# Side-chain preferences of a nanobody directed at a RelE/ParE toxin

The target was a RelE/ParE family toxin from a type II toxin-antitoxin system of Burkholderiales.

Target sequence: MHTSGPHITTLKRLPRFERDYKSLSSKLQQAVAAAVADLMKHPIPNSRRLHSLRGHRNPKIFTIDVMSNHAYKISFEIDGETAILRRVATHKHIDDAP

Starting nanobody, numbered sequentially and not by an antibody scheme: EVQLQASGGGFVQPGGSLRLSCAASGATFSSYAMGWFRQAPGKEREFVSAIGPGDGGTHYYADSVKGRFTISRDNSKNTVYLQMNSLRAEDTATYYCAWGFLVLRPRNVDYWGQGTQVTVSS

This is the structural model for those sequences.
């Protein structure tokens, strides 16, 4: 068992995340909900490919994959055990403006 | 702003059944999760069951209720249901409807209903 990753127990959502989420299809909304449920696991499943984005340190920004084809990502900050969800978008949009 | 109206509680003998309902108003219902928590006197509010967004959303159950309780949702009526079968004395509690993005833990619930009492006693 690997315990070195983050342990998320609380979620907050920025207004931009809410707008992004509401614009998604029902299928994508279901996928996003599943990805965020996985974010609450310890450890976070490797298939979500958790990593921090280079060049973003104040605050540090992390991403996970929404789907196995890696087309969509969720960006977030971590504050203690709280994940603050920032955006959900294509990986290109997340890379450009996380 | 979301308002939640829970109903269906009551008195039942062990082995009996009840169906709880929770109607939501004031928001896009199908895009969010709904669920049920319960609280017995002197105990912390605990997770019972949840159903994810959309038609055919993921179903979650606490281990203590698996196989006995079934959660479902009717997005056309903005309502979540909890069918409770094979009820036991330890299921006695106030049952609270929950709504939000992820309703697996109390601290992540966005809105709570008032609660409906379920009492299982001979």
């Amino acid at each position: 068992m690997h315990t070195s990753g983050p342990h998320i127990t609380t979620l907050k959502r920025l207004p931009r995340f809410e707008r992004d989420y509401k614009s998604l299809s029902s299928k994508l909304q279901q996928a996003v909900a599943a990805a965020v449920a996985d974010l609450m696991k310890h450890p976070i499943p490797n298939s979500r490919r958790l990593h921090s984005l280079r060049g973003h340190r104040n605050p540090k920004i992390f991403t996970i994959d929404v789907m196995s084809n890696h087309a969509y990502k969720i960006s977030f900050e971590i504050d203690g055990e709280t994940a603050i969800l920032r955006r959900v978008a294509t990986h290109k949009h997340i890379d450009d403006a996380p | 702003e979301v308002q939640l109206q829970a109903s269906g509680g009551g008195f039942v003998q062990p082995g009996g059944s009840l169906r709880l309902s929770c109607a939501a108003s004031g928001a896009t219902f199908s895009s969010y999760a709904m669920g049920w928590f319960r609280q017995a006197p002197g105990k912390e509010r605990e997770f019972v069951s949840a159903i994810g967004p959309g038609d055919g959303g993921t179903h979650y159950y606490a281990d203590s209720v698996k196989g006995r309780f079934t959660i479902s949702r009717d997005n056309s009526k903005n309502t979540v249901y909890l069918q409770m079968n094979s009820l036991r004395a330890e299921d006695t509690a106030t049952y609270y409807c929950a709504w939000g993005f992820l309703v697996l833990r109390p601290r992540n619930v966005d809105y709570w209903g008032q609660g409906t009492q379920v009492t299982v006693s001979s």

All structures and outcomes described here were computed, not measured, and real binding may differ.

## CDR3 beside the target's N-terminal segment

The first trial, R105L in CDR3, was predicted to leave binding essentially unchanged. The binder's Arg105 had rested against Thr9 and Met40 of the target, whereas the shorter leucine only grazed them, which suggested that this packing contributed little. The starting sequence remained the working design, the one on which mutations were tested.

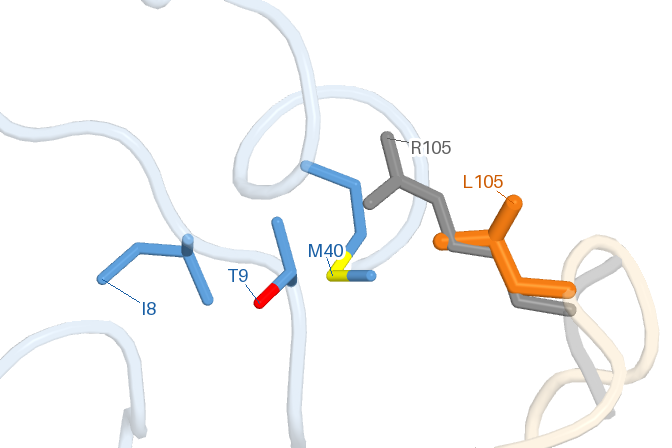
Close-up of R105L, with the old side chain in gray, the new one in orange, and target residues Ile8, Thr9 and Met40 in blue. The close-ups each come from a single predicted structure, whose polar contacts are dashed; the discussion ignores those that don't recur across predictions.

N108F, further along CDR3, was predicted to weaken binding greatly and was discarded. Asn108 had formed hydrogen bonds to the target backbone at Thr9 and Leu11. Phenylalanine lay against target residues Thr9, Thr10, Leu11 and Met40 but could make neither bond, and the binder's Arg105 and Arg107 each lost some packing. The ring was probably too bulky for this place beside the target's strand.

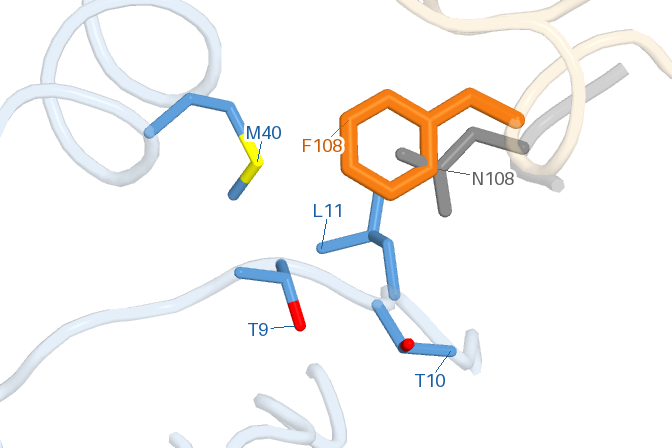
The N108F mutation with Thr9, Thr10, Leu11 and Met40 of the target.

## CDR2 and the target helix bearing Gln30

With G52S in CDR2, the nanobody was less likely to bind, by the model, so glycine was retained. Neither residue made a lasting contact with the target, but the adjacent Pro53 lost its packing and backbone hydrogen bond to the target's Gln30. The effect appeared indirect, perhaps because the loop relied on the backbone freedom of glycine.

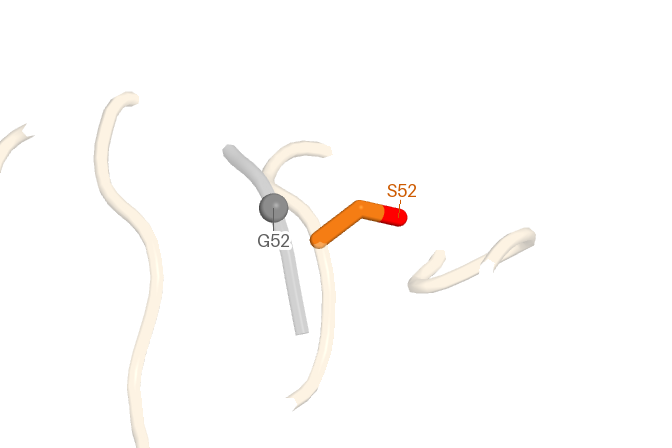
The G52S mutation, with no target residue near enough to be drawn.

G54T, in the same loop, was predicted to diminish binding and was set aside. Glycine had only brushed the target's Ser26 and Gln30, while threonine packed against the former and hydrogen-bonded to the latter. The binder's Pro53 again lost its contacts with Gln30. The new interactions brought no net benefit, possibly because a β-branched residue strained the turn.

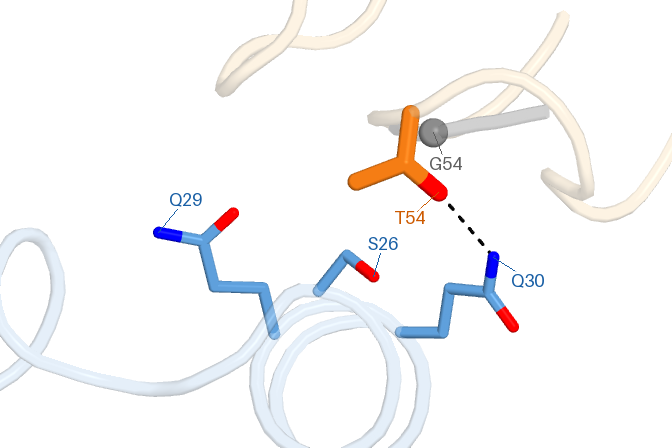
G54T beside target residues Ser26, Gln29 and Gln30.

## The hydrophobic patch and its CDR1 border

The CDR3 mutation L102V was predicted to strengthen binding, and it entered the working design. Leucine had contacted the target's Leu11, Ala37 and Met40; valine kept the first two and exchanged Met40 for Val36. Elsewhere, the binder's Asn108 gained packing against Leu11, although Pro53 lost its contacts with the target's Gln30 and Phe101 its contact with Val32. The more compact side chain may have seated CDR3 better between the target's helix and strand.

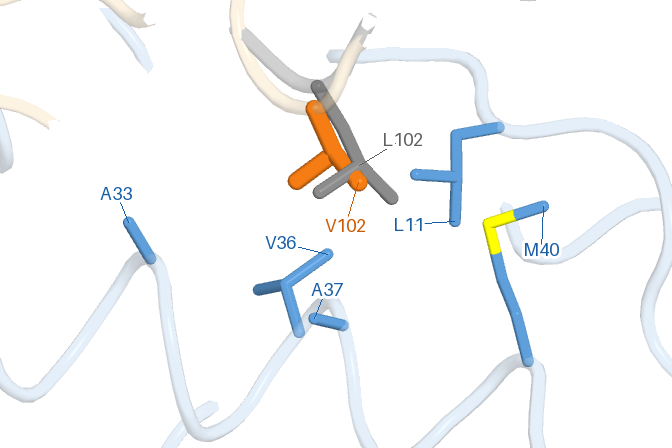
L102V among target residues Leu11, Ala33, Val36, Ala37 and Met40.

In CDR1, S31R was predicted to be harmful and was not kept. Ser31 had hydrogen-bonded to the target's Gln29 and, through its backbone, to Tyr21. Arginine preserved both bonds, packed against Gln29 and added a bond to the target backbone at Leu24. These contacts did not explain the decline, though ordering a long, flexible side chain may have carried a cost.

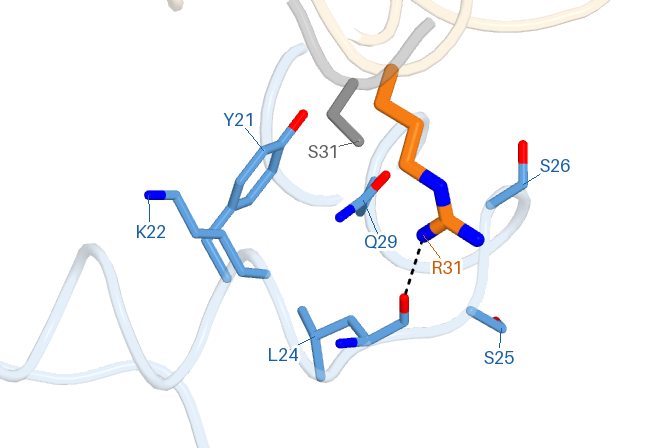
S31R with the target's Tyr21, Lys22, Leu24, Ser25, Ser26 and Gln29.

F101W in CDR3 made the nanobody far less likely to bind, by the model, and was rejected. In the working design, Phe101 sat in a largely hydrophobic pocket lined by the target's Arg13, Phe17, Tyr21, Val36 and Leu85. Tryptophan touched all of these and Val32 as well. Since no contact disappeared, crowding by the larger indole ring was a plausible cause.

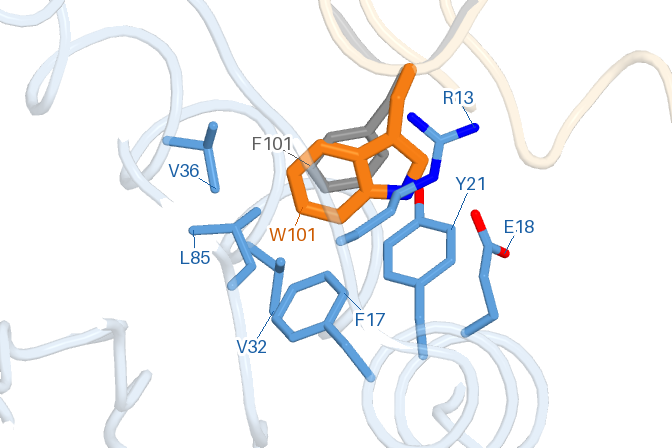
F101W surrounded by target residues Arg13, Phe17, Glu18, Tyr21, Val32, Val36 and Leu85.

Back in CDR1, S31V was predicted to diminish binding sharply, and serine stayed. The backbone bond to the target's Tyr21 survived, but valine, lacking a hydroxyl, could only lean against Gln29 where serine had hydrogen-bonded to it. The binder's Val102 also lost touch with the target's Ala37. A branched, nonpolar group seemed poorly matched to this polar border.

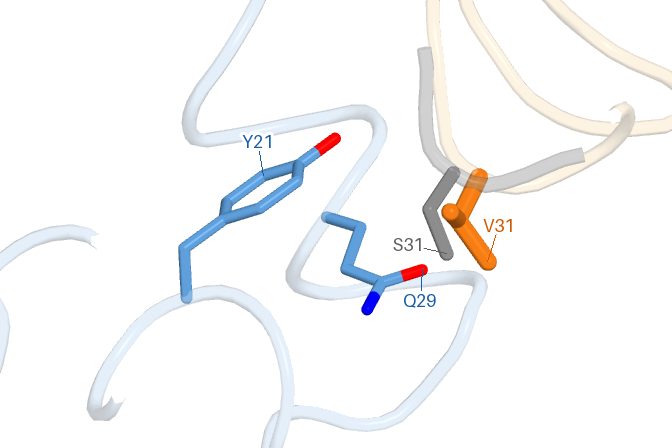
S31V next to Tyr21 and Gln29 of the target.

S31Y was predicted to weaken binding and was likewise dropped. Tyrosine retained the backbone bond to the target's Tyr21 and spread across Lys22 and Gln29, but the hydrogen bond to Gln29 was gone. Taken together, the arginine, valine and tyrosine variants suggested that this position favored a side chain both small and able to hydrogen-bond.

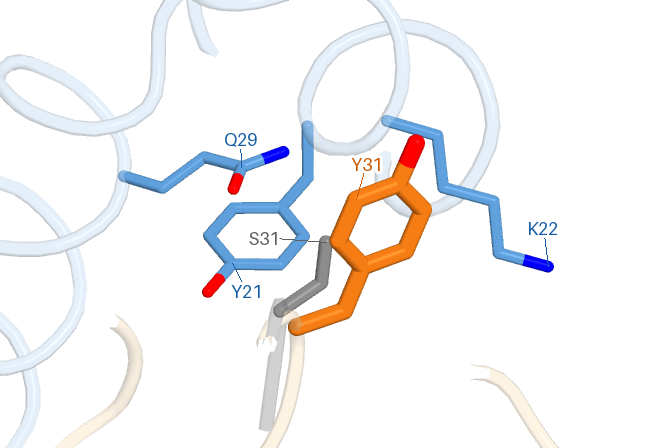
S31Y with target residues Tyr21, Lys22 and Gln29.

## CDR3 along the strand and in the pocket

R105S was predicted to be harmless but offered no gain, so the working design kept arginine. Serine scarcely reached the target's Thr9 and Met40, against which arginine had packed. Some nearby contacts also lapsed, including the hydrogen bond from the binder's Arg107 to the target's Thr10. As with leucine, the result implied that little depended on the length or charge of residue 105.

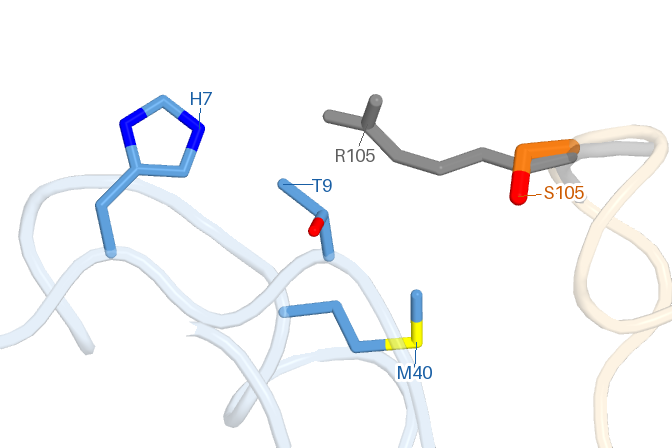
R105S near the target's His7, Thr9 and Met40.

The next trial, N108Q, was predicted to be very harmful and was not carried forward. Glutamine has the same amide as asparagine on a chain one methylene longer, yet it lost the bonds to the target backbone at Thr9 and Leu11 and packed only against Met40. The neighboring binder residue Arg107 also lost its hold on Thr10. The extra length presumably put the amide out of register with the strand.

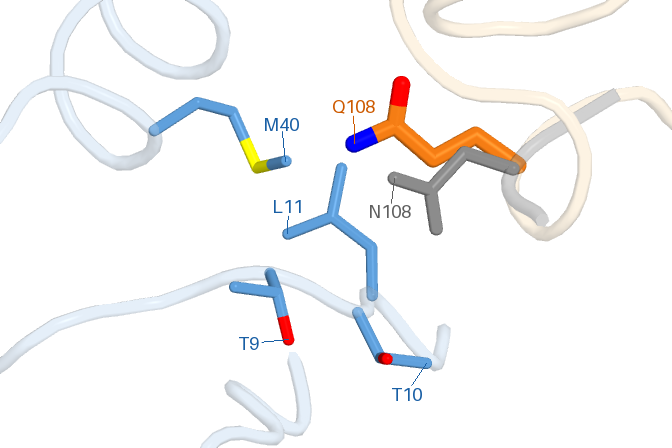
N108Q alongside target residues Thr9, Thr10, Leu11 and Met40.

By the model, F101Y left the nanobody less likely to bind, and it was rejected. Tyrosine stayed against the target's Arg13, Phe17 and Tyr21 but gave up the contacts that phenylalanine had made with Val36 and Leu85. Its hydroxyl added both length and polarity, which the nonpolar part of the pocket probably accommodated poorly.

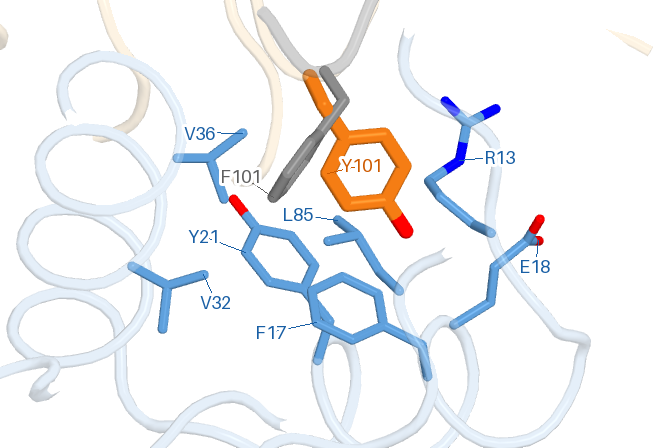
F101Y with the target's Arg13, Phe17, Glu18, Tyr21, Val32, Val36 and Leu85.

R107N had no appreciable effect on predicted binding and was not adopted. Arginine had both packed against and hydrogen-bonded to the target's Thr9 and Thr10. Asparagine lost the packing but still bonded to Thr10 and to the backbone of Thr9, so a short, neutral polar residue appeared sufficient here.

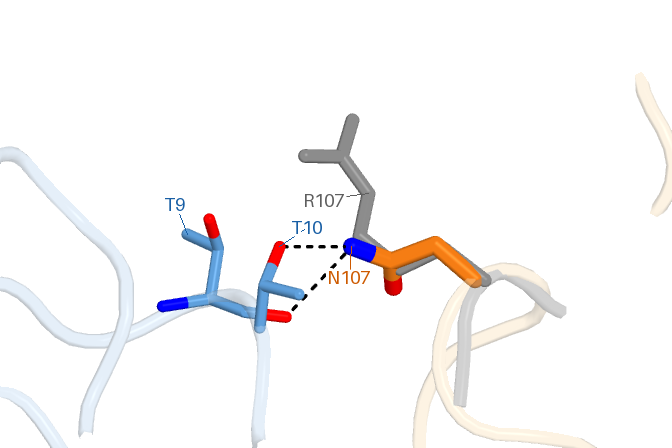
R107N beside Thr9 and Thr10 of the target.

F101L was predicted to boost binding and joined L102V in the working design. Leucine maintained the contacts of phenylalanine with the target's Arg13, Phe17, Tyr21 and Val36, and touched Ala33 in place of Leu85. The pocket thus did not seem to require an aromatic partner. Considered with the tryptophan and tyrosine variants, the result suggested that a smaller, wholly nonpolar side chain fitted it more comfortably.

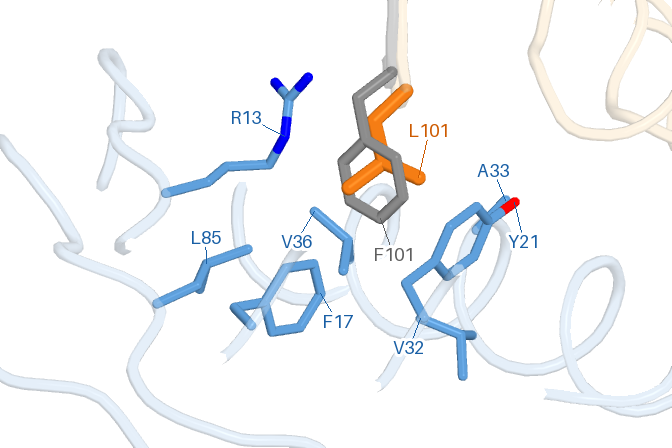
F101L among target residues Arg13, Phe17, Tyr21, Val32, Ala33, Val36 and Leu85.

At the same position, L101P was predicted to weaken binding severely, and leucine was retained. The model could no longer place the nanobody reliably on the target, so there were no new contacts to compare with those of leucine. Proline restricts the backbone and projects only a short way from it, and may have both distorted CDR3 and left the pocket unfilled.

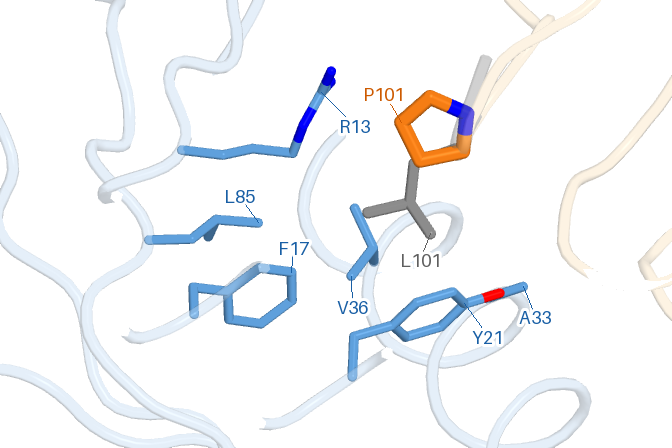
L101P with target residues Arg13, Phe17, Tyr21, Ala33, Val36 and Leu85.

## The CDR2 edge and the CDR3 contact surface

D55E in CDR2 was predicted to be neutral, and the working design was left as it stood. Aspartate and glutamate each bonded to the target's Gln30 through their own backbone, which would explain why side-chain length mattered little. The binder's Pro53 regained its backbone bond to Gln30, without evident benefit.

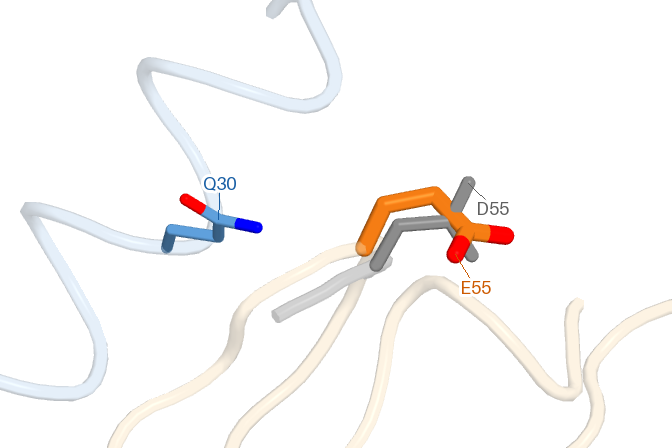
D55E next to the target's Gln30.

When R105S was repeated, now with Leu101 present, it was again predicted to be harmless and again not adopted. The packing of arginine against the target's Thr9 gave way to glancing contact with Thr9 and Met40. The tolerance of this position therefore persisted after the change in the pocket.

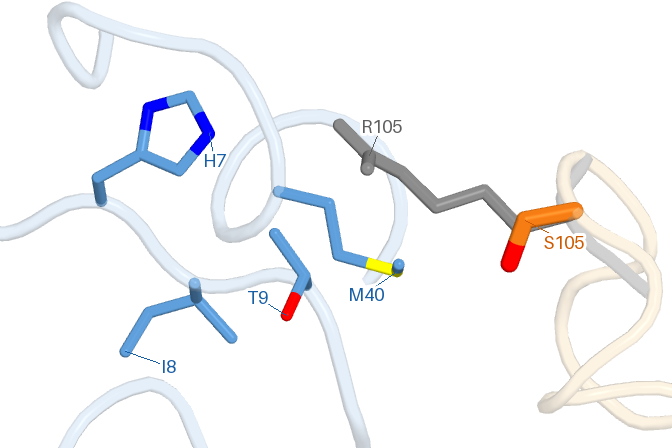
R105S with His7, Ile8, Thr9 and Met40 of the target.

N108I left the nanobody about as likely to bind as before, by the model, and asparagine was kept. Isoleucine forfeited the bonds to the target backbone at Thr9 and Leu11 but packed against Thr10, Leu11 and Met40. Loss of those bonds alone was therefore unlikely to explain the phenylalanine and glutamine results. Size may have mattered more, with compact nonpolar packing able to replace hydrogen bonding, although the three variants were tested on different working designs.

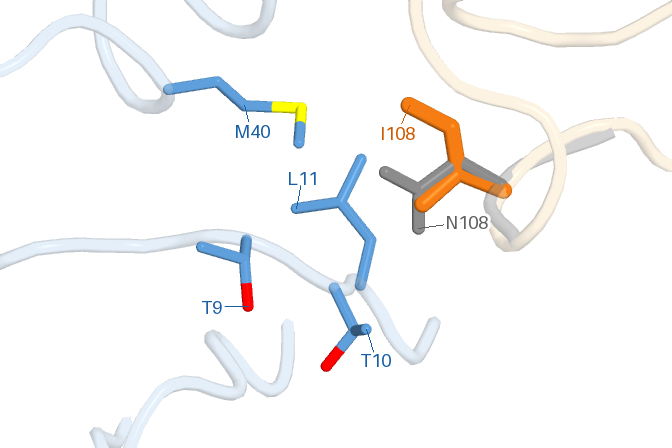
N108I beside target residues Thr9, Thr10, Leu11 and Met40.

L101K was predicted to diminish binding greatly and was discarded. Whereas leucine had nestled among the target's Arg13, Phe17, Tyr21, Ala33 and Val36, lysine found no stable partner, and the nanobody docked in a different arrangement. Burying a positive charge in a mostly nonpolar pocket next to Arg13 was probably too costly.

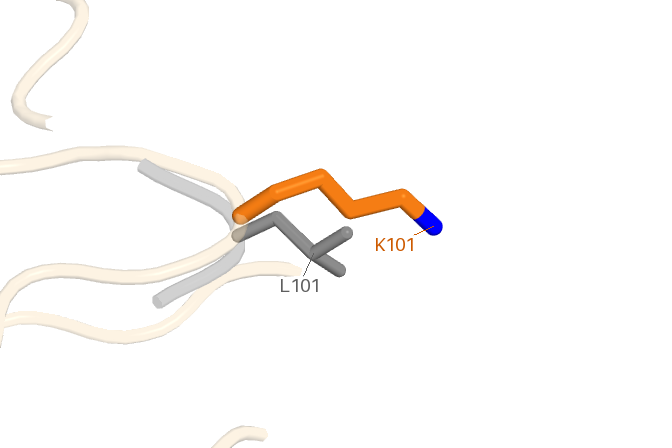
L101K, with the previous binder superimposed on the new pose and no target residue near enough to be drawn.

## The interface as a whole

The best design overall carried F101L/L102V and was predicted to bind far more favorably than the starting nanobody, with a confidently modelled interface. Each mutation had been predicted to help at the step where it was introduced.

Final sequence: EVQLQASGGGFVQPGGSLRLSCAASGATFSSYAMGWFRQAPGKEREFVSAIGPGDGGTHYYADSVKGRFTISRDNSKNTVYLQMNSLRAEDTATYYCAWGLVVLRPRNVDYWGQGTQVTVSS

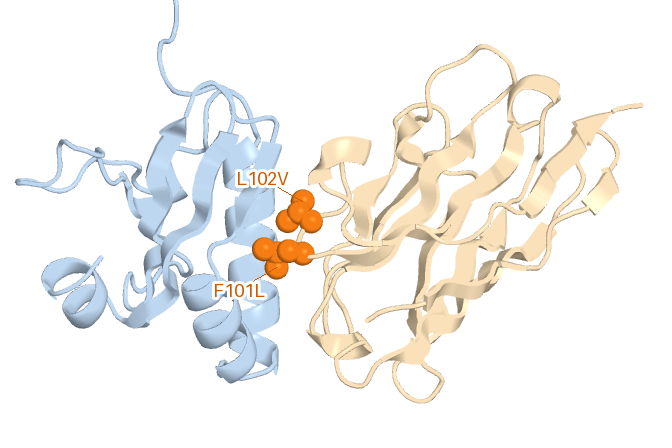
The whole final complex, with the target in pale blue, the binder in pale orange and the side chains changed by F101L/L102V as orange spheres.

Against this target, the predictions favored modestly sized aliphatic residues at the hydrophobic center of the interface. The binder's Leu101 occupied the pocket formed by the target's Arg13, Phe17, Tyr21, Ala33 and Val36, and in the final complex Val102 lay against the target's Val36, Ala37 and Met40. At both positions a somewhat smaller side chain had outperformed the original.

Polar contacts surrounded this center. The binder's Ser31, bonded to the target's Tyr21 and Gln29, was preferred to every replacement tried. Position 108 favored a compact residue, either asparagine bonded to the target backbone or isoleucine packed beside it. The binder's Tyr32 hydrogen-bonded to the target's Glu18, and its Asp110 formed a salt bridge with Arg13, but neither was mutated, so their importance remained untested. Binder positions 55, 105 and 107 tolerated the substitutions tried.

The predictions argued against tryptophan, tyrosine, proline or lysine at binder position 101, long or bulky residues at 108, larger or nonpolar residues at 31, and replacement of the CDR2 glycines at 52 and 54. Several of these mutations added contacts while weakening predicted binding, so the target appeared to reward side chains matched to each site in size and polarity more than side chains that touched more of its surface.